# Shaping a minibinder against a TetR-type protein

The starting design is a 63-residue minibinder whose three helices lie against an HTH TetR-type domain-containing protein from Mycobacteriales. The structures and binding effects described here are plausible, but all are computed rather than measured.

Target: MTQQAIEPIRQAKRPLRADAVQNRARLLDVAYATFAELGFGAPVDEIARRAGVGAGTVYRHFPTKEQLFLAVVAVRVDQVLGRAEELLRTAPPEEAFFTFFTETVDCGATDQGFADALESSGIELPEVEERFQEVVRVLFAQAQQAGTLREDLVPEDVKFLMKGCFAAQRYLVDRSRGSFLMSVVLDGMRPRR

Starting binder: MLKEELEKLVEESDEYIAKYFGEKIAEKLDEQYEDIIENGDEDQLEELLENLKFWIEFFEERQ

Structure prediction before any mutation:
Amino acid sequence: MTQQAIEPIRQAKRPLRADAVQNRARLLDVAYATFAELGFGAPVDEIARRAGVGAGTVYRHFPTKEQLFLAVVAVRVDQVLGRAEELLRTAPPEEAFFTFFTETVDCGATDQGFADALESSGIELPEVEERFQEVVRVLFAQAQQAGTLREDLVPEDVKFLMKGCFAAQRYLVDRSRGSFLMSVVLDGMRPRR
Amino acid sequence: MLKEELEKLVEESDEYIAKYFGEKIAEKLDEQYEDIIENGDEDQLEELLENLKFWIEFFEERQ
């Protein structure tokens, strides 16, 4: 057993212990929610407080707020893409797109708040946007080939349909009304008749 | 040395960061990395080390 004993003196902070990895993941989850609520201007001290750590601990992982924010983007995008890949493997091919659409919209209030924070940051991430659109194209094509998605839609329409559902959930007081309006959109994406 | 390790990790992460976020973000981060490596104190160098390990782990674990 050489890895643990090799350099304990120089590494008061052991490389990649499970608790350090879990603490970083929790920090990123808290940062995501905080940016979504307070915007890109969210103070690092507030993120640290909500995560139950000192601000110095945040800087230990992410030397700048921008790097923290980019890490949050990367982790969130990875979660969305990973879920889409899981649906492609495990869900009925005729329904995977609709499940993805529903889950994306149901998470939409937090995702929209984070999208607002990204916009206010002035950071442009066109490569990240393209990764999301590629996943949508794959799910969309599968549903259309299976005959469950109407043939006169194109993948680029999905973004705008999702935005409509996000707006309904964001601005309607009655959550059951937002769910109803999403069901109307989902039904409308099915083939006629 | 720590600075040499950091320079190696920057090189390892650079292509992944550029592919994932784009060249503009990669160049901005490279400027931050270079400043910290050249001018940072020991705590800042250790912070950069942990940050670069995060990126390498992220990209290696997620394809």

The binder's third helix sets Phe54, Trp55 and Phe58 against a largely nonpolar target surface that includes Leu70, Ala71 and Ala74. Its first helix reaches target Val128, and its second runs past target Glu66 and Gln67. Each candidate is built on, and compared with, the best design so far, called the reference.

## p.Tyr20Arg, p.Lys28Ala and p.Phe58Val

Binder Tyr20 rests on target Ala74, Val128 and Arg131, Lys28 pairs with target Glu66, and Phe58 covers target Ala74, Val75 and Asp78. Carrying these substitutions, the binder is predicted to bind worse than the reference. No reliable pose emerges, but losing aromatic surface and a salt bridge together is a plausible cause.

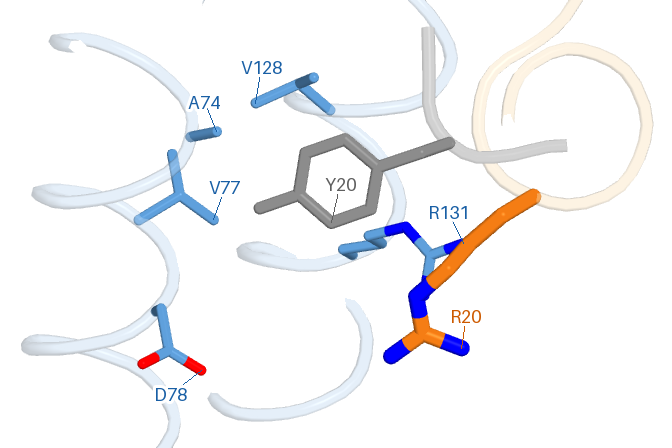
Binder p.Tyr20Arg overlaid on the earlier pose near target Ala74, Val128 and Arg131, with the old side chain gray, the new one orange and target residues blue. Throughout, dashed lines are the polar contacts of just the one model drawn; a bond that most other predictions lack is treated as absent in the text.

## p.Ile36Phe and p.Gln63Lys

Binder Ile36 touches target Pro63, while the binder's own Gln63 has no lasting contact. These substitutions have a neutral influence on predicted binding. Phe36 meets the same proline and Lys63 stays free, so the reference stands.

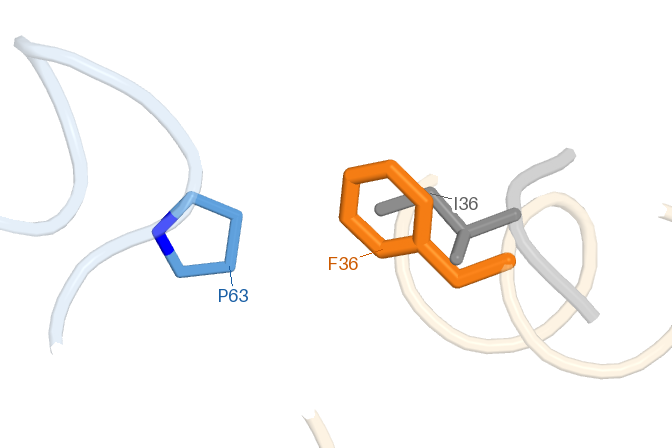
Binder p.Ile36Phe beside target Pro63.

## p.Ile25Val and p.Tyr33Phe

Binder Ile25 leans on target Leu125, and Tyr33 grazes target Gln67. The computed effect is favorable, and this candidate becomes the reference. Val25 now meets target Leu70, Phe33 still grazes Gln67, and binder Phe21 gains target Ala74. The smaller valine may let the helices settle closer, though neither substitution is tested alone.

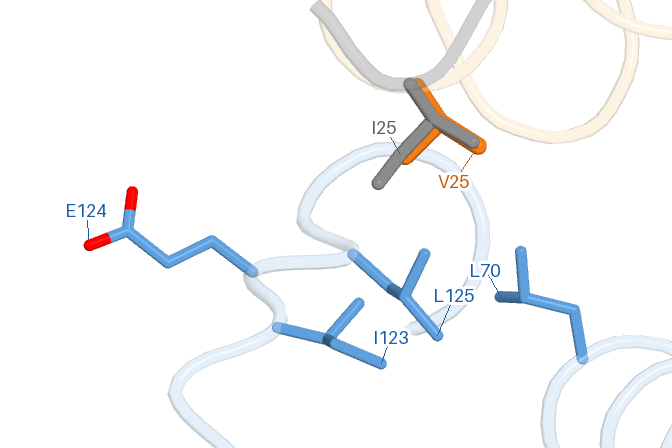
Binder p.Ile25Val near target Leu70 and Leu125.

## p.Trp55Leu and p.Phe58Trp

Binder Trp55 covers target Leu70, Ala71 and Ala74, next to Phe58 on target Ala74, Val75 and Asp78. With this pair, the binder is predicted to bind far worse, and its placement becomes uncertain. Shrinking one side chain while enlarging its neighbor may spoil the fit against the target helix.

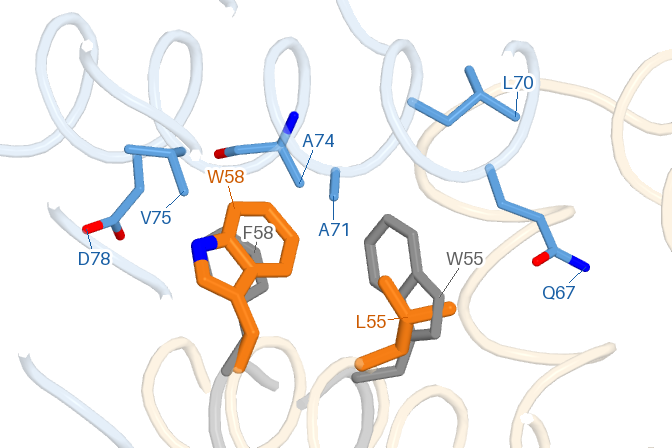
Binder p.Trp55Leu and p.Phe58Trp by target Leu70, Ala71, Ala74 and Val75.

## p.Glu23Asn and p.Trp55Asn

Binder Glu23 only brushes target Glu127, whereas Trp55 sits on the nonpolar patch. The substitutions strongly disfavor modelled binding. Asn23 changes little, but Asn55 hydrogen-bonds to target Arg24 as the pose shifts. A small amide probably cannot replace tryptophan's broad ring.

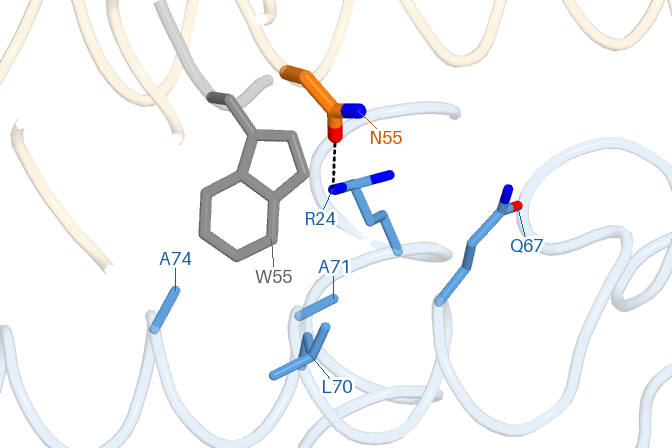
Binder p.Trp55Asn with target Arg24, Leu70, Ala71 and Ala74.

## p.Asn51Gln and p.Lys53Arg

Binder Asn51 touches target Pro63 and hydrogen-bonds to Gln67 and the His61 backbone, while Lys53 lies near positive target Arg17. The predicted effect is unfavorable. Gln51 retains only the Gln67 bond, and Arg53 presses against Arg17. The longer amide may fit poorly, and the like charges remain close.

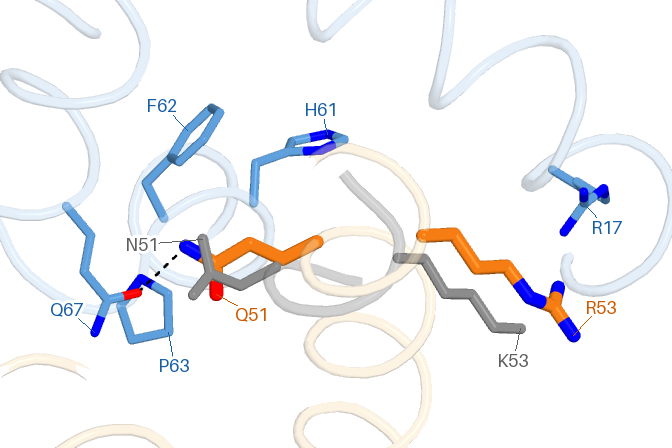
Binder p.Asn51Gln and p.Lys53Arg near target Arg17, His61, Pro63 and Gln67.

## p.Tyr20Glu and p.Leu29Ser

Binder Tyr20 contacts target Ala74, Val128 and Arg131, and Leu29 contacts target Gln67 and Leu70. Carrying both substitutions, the binder is expected to bind better, making this the reference. In a shifted pose, Glu20 forms a backbone hydrogen bond with target Arg131, Ser29 bonds to Gln67, and binder Phe33 reaches target Pro63. These gains apparently outweigh the lost nonpolar contact and Glu20's proximity to negative target Asp78.

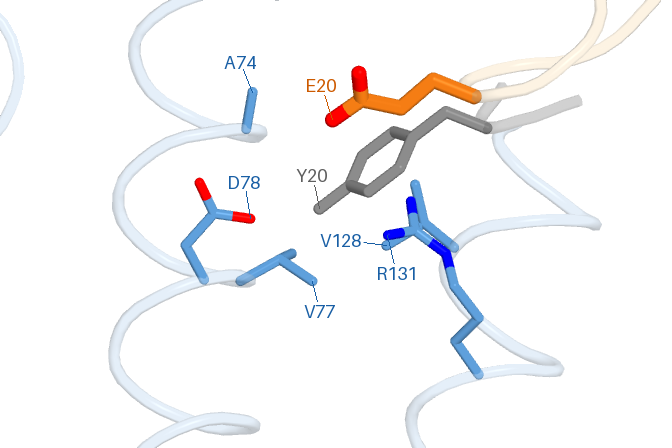
Binder p.Tyr20Glu near target Ala74, Asp78 and Arg131.

## p.Lys19Glu and p.Glu47Ile

Binder Lys19 skims target Glu127, and Glu47 currently has no stable partner. This pair disfavors predicted binding. Ile47 reaches target Tyr59, Arg60 and Pro63, but the pose moves, costing binder Phe33 its Pro63 contact and Asn51 its bond to the Tyr59 backbone. The rearrangement may cost more than isoleucine adds.

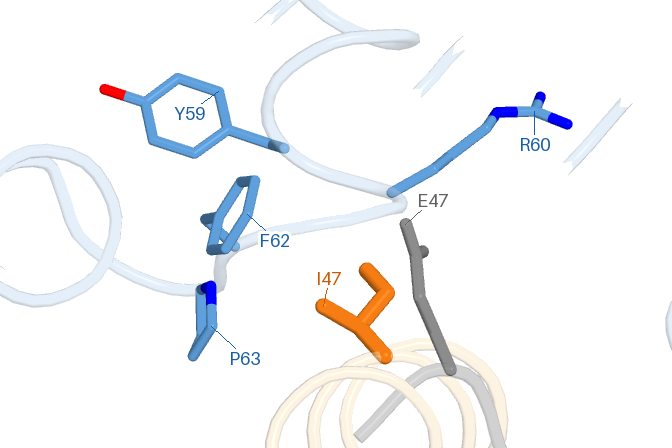
Binder p.Glu47Ile near target Tyr59, Arg60 and Pro63, with the old binder overlaid on the new pose.

## p.Glu50Asp and p.Asn51Gly

Binder Glu50 lacks a steady contact, while Asn51 touches target Arg60 and Pro63 and bonds to the Tyr59 backbone. The modelled effect is favorable, giving a new reference. Asp50 forms a salt bridge with target Arg14, Gly51 makes only glancing contact, and binder Glu47 regains Tyr59. Removing a side chain may ease the approach, though the new charge pair could matter as much.

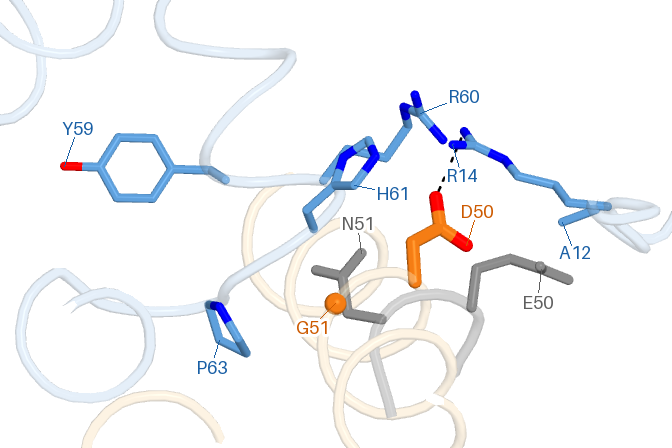
Binder p.Glu50Asp and p.Asn51Gly near target Arg14, Tyr59, Arg60 and Pro63.

## p.Lys19Glu, p.Glu20Met and p.Gln32Glu

Binder Lys19 skims target Glu127, Glu20 lies near target Asp78, and Gln32 hydrogen-bonds to target Glu66. With these substitutions, the binder is predicted to bind far worse. Glu19 has no lasting contact and Met20 hardly engages. Glu32 bonds to target Thr64 but puts negative charge beside Glu66, a likely penalty.

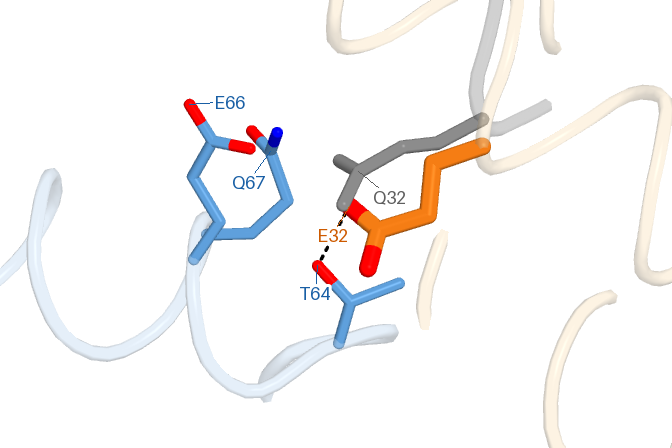
Binder p.Gln32Glu beside target Thr64 and Glu66.

## p.Lys19Glu, p.Asp30Asn and p.Glu47Ile

Binder Lys19 skims target Glu127, Asp30 has no steady partner, and Glu47 touches target Tyr59. The substitutions favor computed binding and are carried forward. Ile47 lies against target Tyr59 and Arg60, binder Asp50 pairs with Arg60, and Glu19 and Asn30 stay peripheral. Two of these changes fared worse earlier, so the intervening Asp50 and Gly51, or the added Asn30, may make the difference.

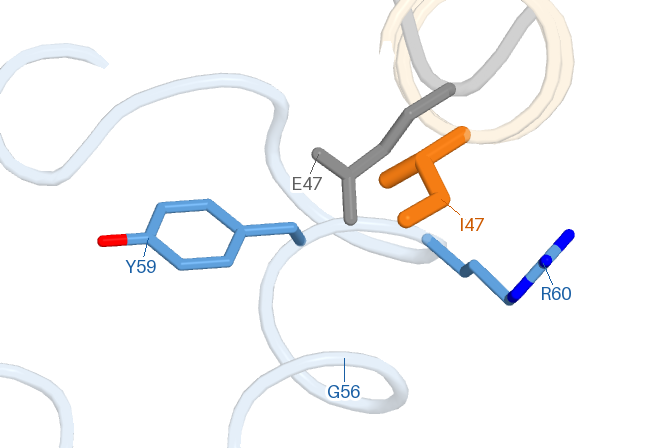
Binder p.Glu47Ile beside target Tyr59 and Arg60.

## p.Asp14Val and p.Glu20Met

Binder Asp14 makes no stable contact, while Glu20 now forms a salt bridge with target Arg131. The predicted effect is unfavorable. Val14 stays free and Met20 touches target Ala74, but the Arg131 bridge disappears, as does the one from binder Asp50 to target Arg60. The added nonpolar contact seems a poor exchange.

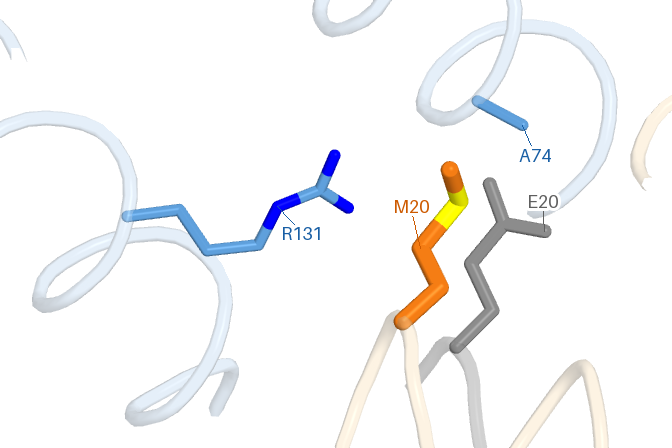
Binder p.Glu20Met near target Ala74 and Arg131.

## p.Glu20Met and p.Gln32Glu

Binder Glu20 pairs with target Arg131, and Gln32 rests on target Thr64 while bonding to Glu66. Carrying this pair, the binder is expected to bind far worse. Met20 again trades Arg131 for Ala74, and Glu32 faces Glu66, although binder Lys28 now pairs with that residue. The drop exceeds the previous candidate's, suggesting that Glu32 adds its own cost.

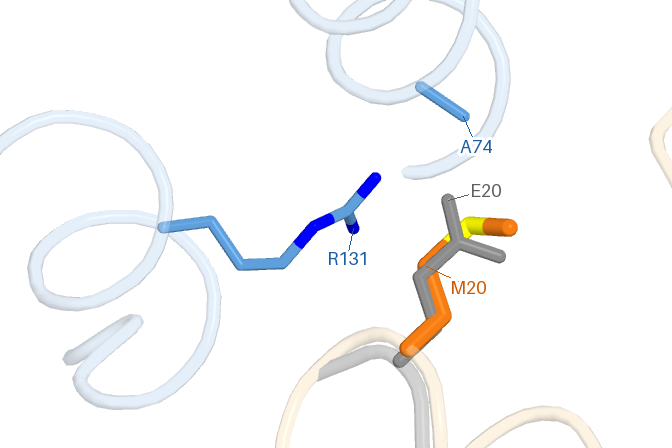
Binder p.Glu20Met with target Ala74 and Arg131.

## p.Gln32Ser and p.Arg62Tyr

Binder Gln32 contacts target Thr64 and Glu66, and Arg62 forms a salt bridge with target Asp78. These substitutions strongly disfavor predicted binding and leave no dependable pose. Serine may be too short to reach Glu66, and tyrosine offers Asp78 no positive charge.

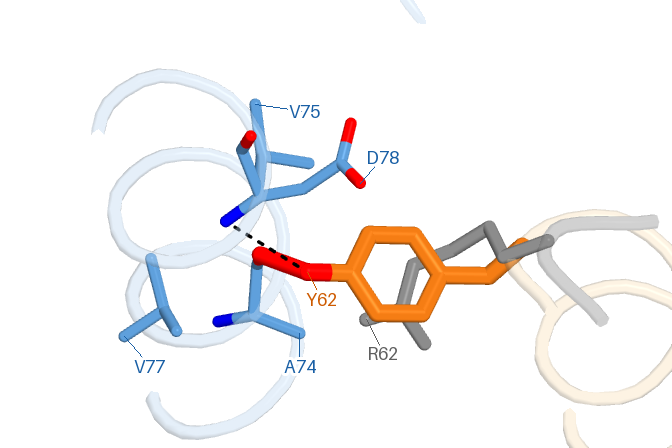
Binder p.Arg62Tyr near target Val75 and Asp78.

## p.Ile47Phe and p.Arg62Asn

Binder Ile47 lies against target Tyr59 and Arg60, while Arg62 pairs with target Asp78. The computed effect is strongly unfavorable, with the pose unresolved. Removing Arg62 is again a suspect, though phenylalanine could also crowd its site.

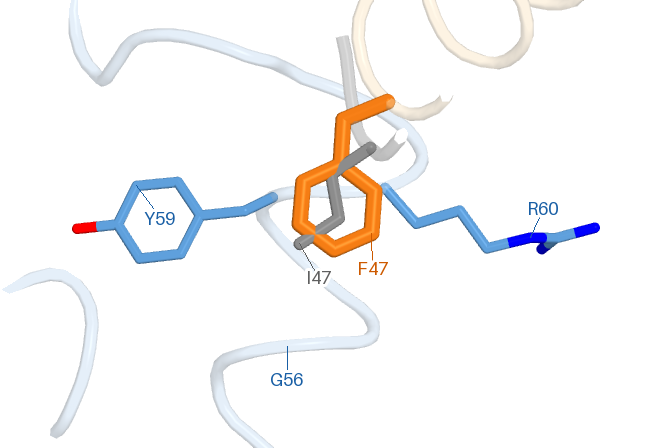
Binder p.Ile47Phe near target Tyr59 and Arg60.

## p.Ser29Ala and p.Asp50Glu

Binder Ser29 hydrogen-bonds to target Gln67, and Asp50 pairs with target Arg60. With these small changes, the binder is predicted to bind far worse and has no trustworthy placement. Alanine lacks the bonding hydroxyl, and glutamate may overreach Arg60, but their effects cannot be separated.

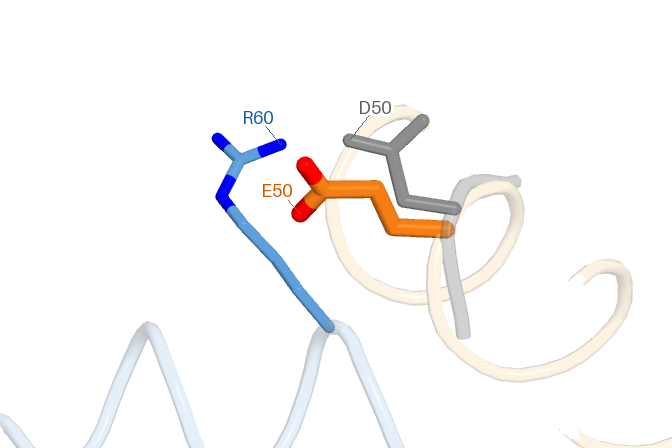
Binder p.Asp50Glu overlaid on the earlier pose beside target Arg60.

## p.Phe21Gln and p.Glu61Lys

Binder Phe21 nestles among target Leu70, Ala74, Leu125 and Val128, and Glu61 pairs with target Arg17 and Arg24. The substitutions strongly disfavor modelled binding, and no convincing pose is found. Both are plausible culprits: one puts a polar group in a nonpolar patch, the other a positive charge beside arginines.

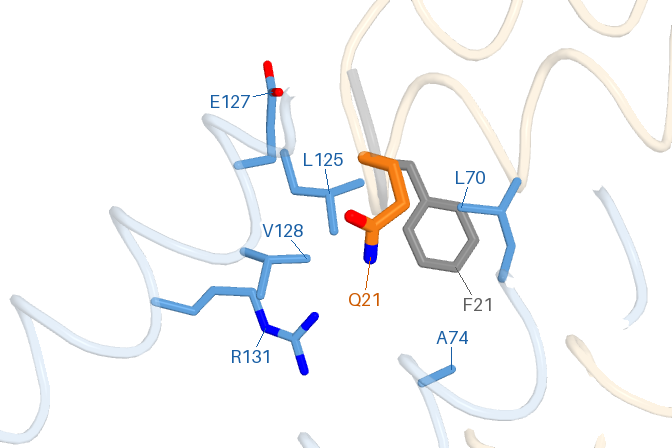
Binder p.Phe21Gln overlaid on the earlier pose among target Leu70, Ala74, Leu125 and Val128.

## What this target wants

The best design is the candidate that added p.Lys19Glu, p.Asp30Asn and p.Glu47Ile. It also retains p.Tyr20Glu, p.Ile25Val, p.Leu29Ser, p.Tyr33Phe, p.Glu50Asp and p.Asn51Gly. It is predicted to bind far better than the start, with a confidently modelled interface.

Final binder: MLKEELEKLVEESDEYIAEEFGEKVAEKSNEQFEDIIENGDEDQLEILLDGLKFWIEFFEERQ

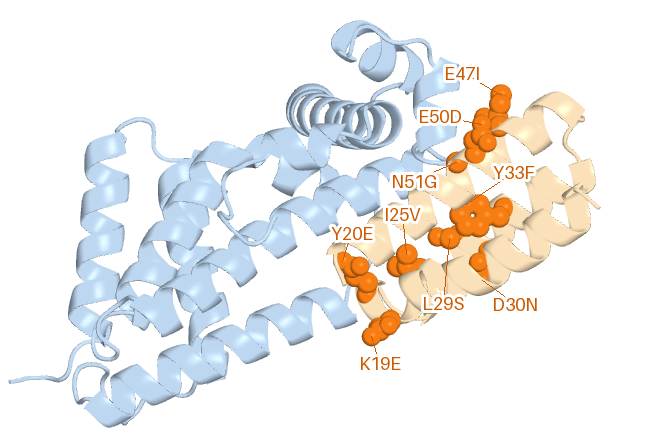
The final complex, with the target pale blue, the binder pale orange and side chains that differ from the start as orange spheres.

The predictions favor an aromatic core. Binder Phe21, Trp55 and Phe58 cover the target surface from Phe62 to Val75, with Phe21 extending to Leu125 and Val128, and binder Phe54 meets target Ala20 and His61. Around that core, they favor nonpolar Val25, Phe33 and Ile47 on the binder, facing target Leu70, Pro63 and Tyr59 respectively, with tiny Gly51 alongside Asp50.

At the rim, the predictions favor matched polar partners. The binder's acidic Glu20, Asp50 and Glu61 face target Arg131, Arg60 and the Arg17–Arg24 pair, and its basic Arg62 faces target Asp78. Neutral binder Ser29 and Gln32 hydrogen-bond to target Gln67 and Glu66.

The predictions argue against shrinking the core aromatics, placing an acid at binder position 32, or giving up the rim's salt bridges. Because every candidate changes several residues, these preferences are best read as combinations that depend on their surroundings.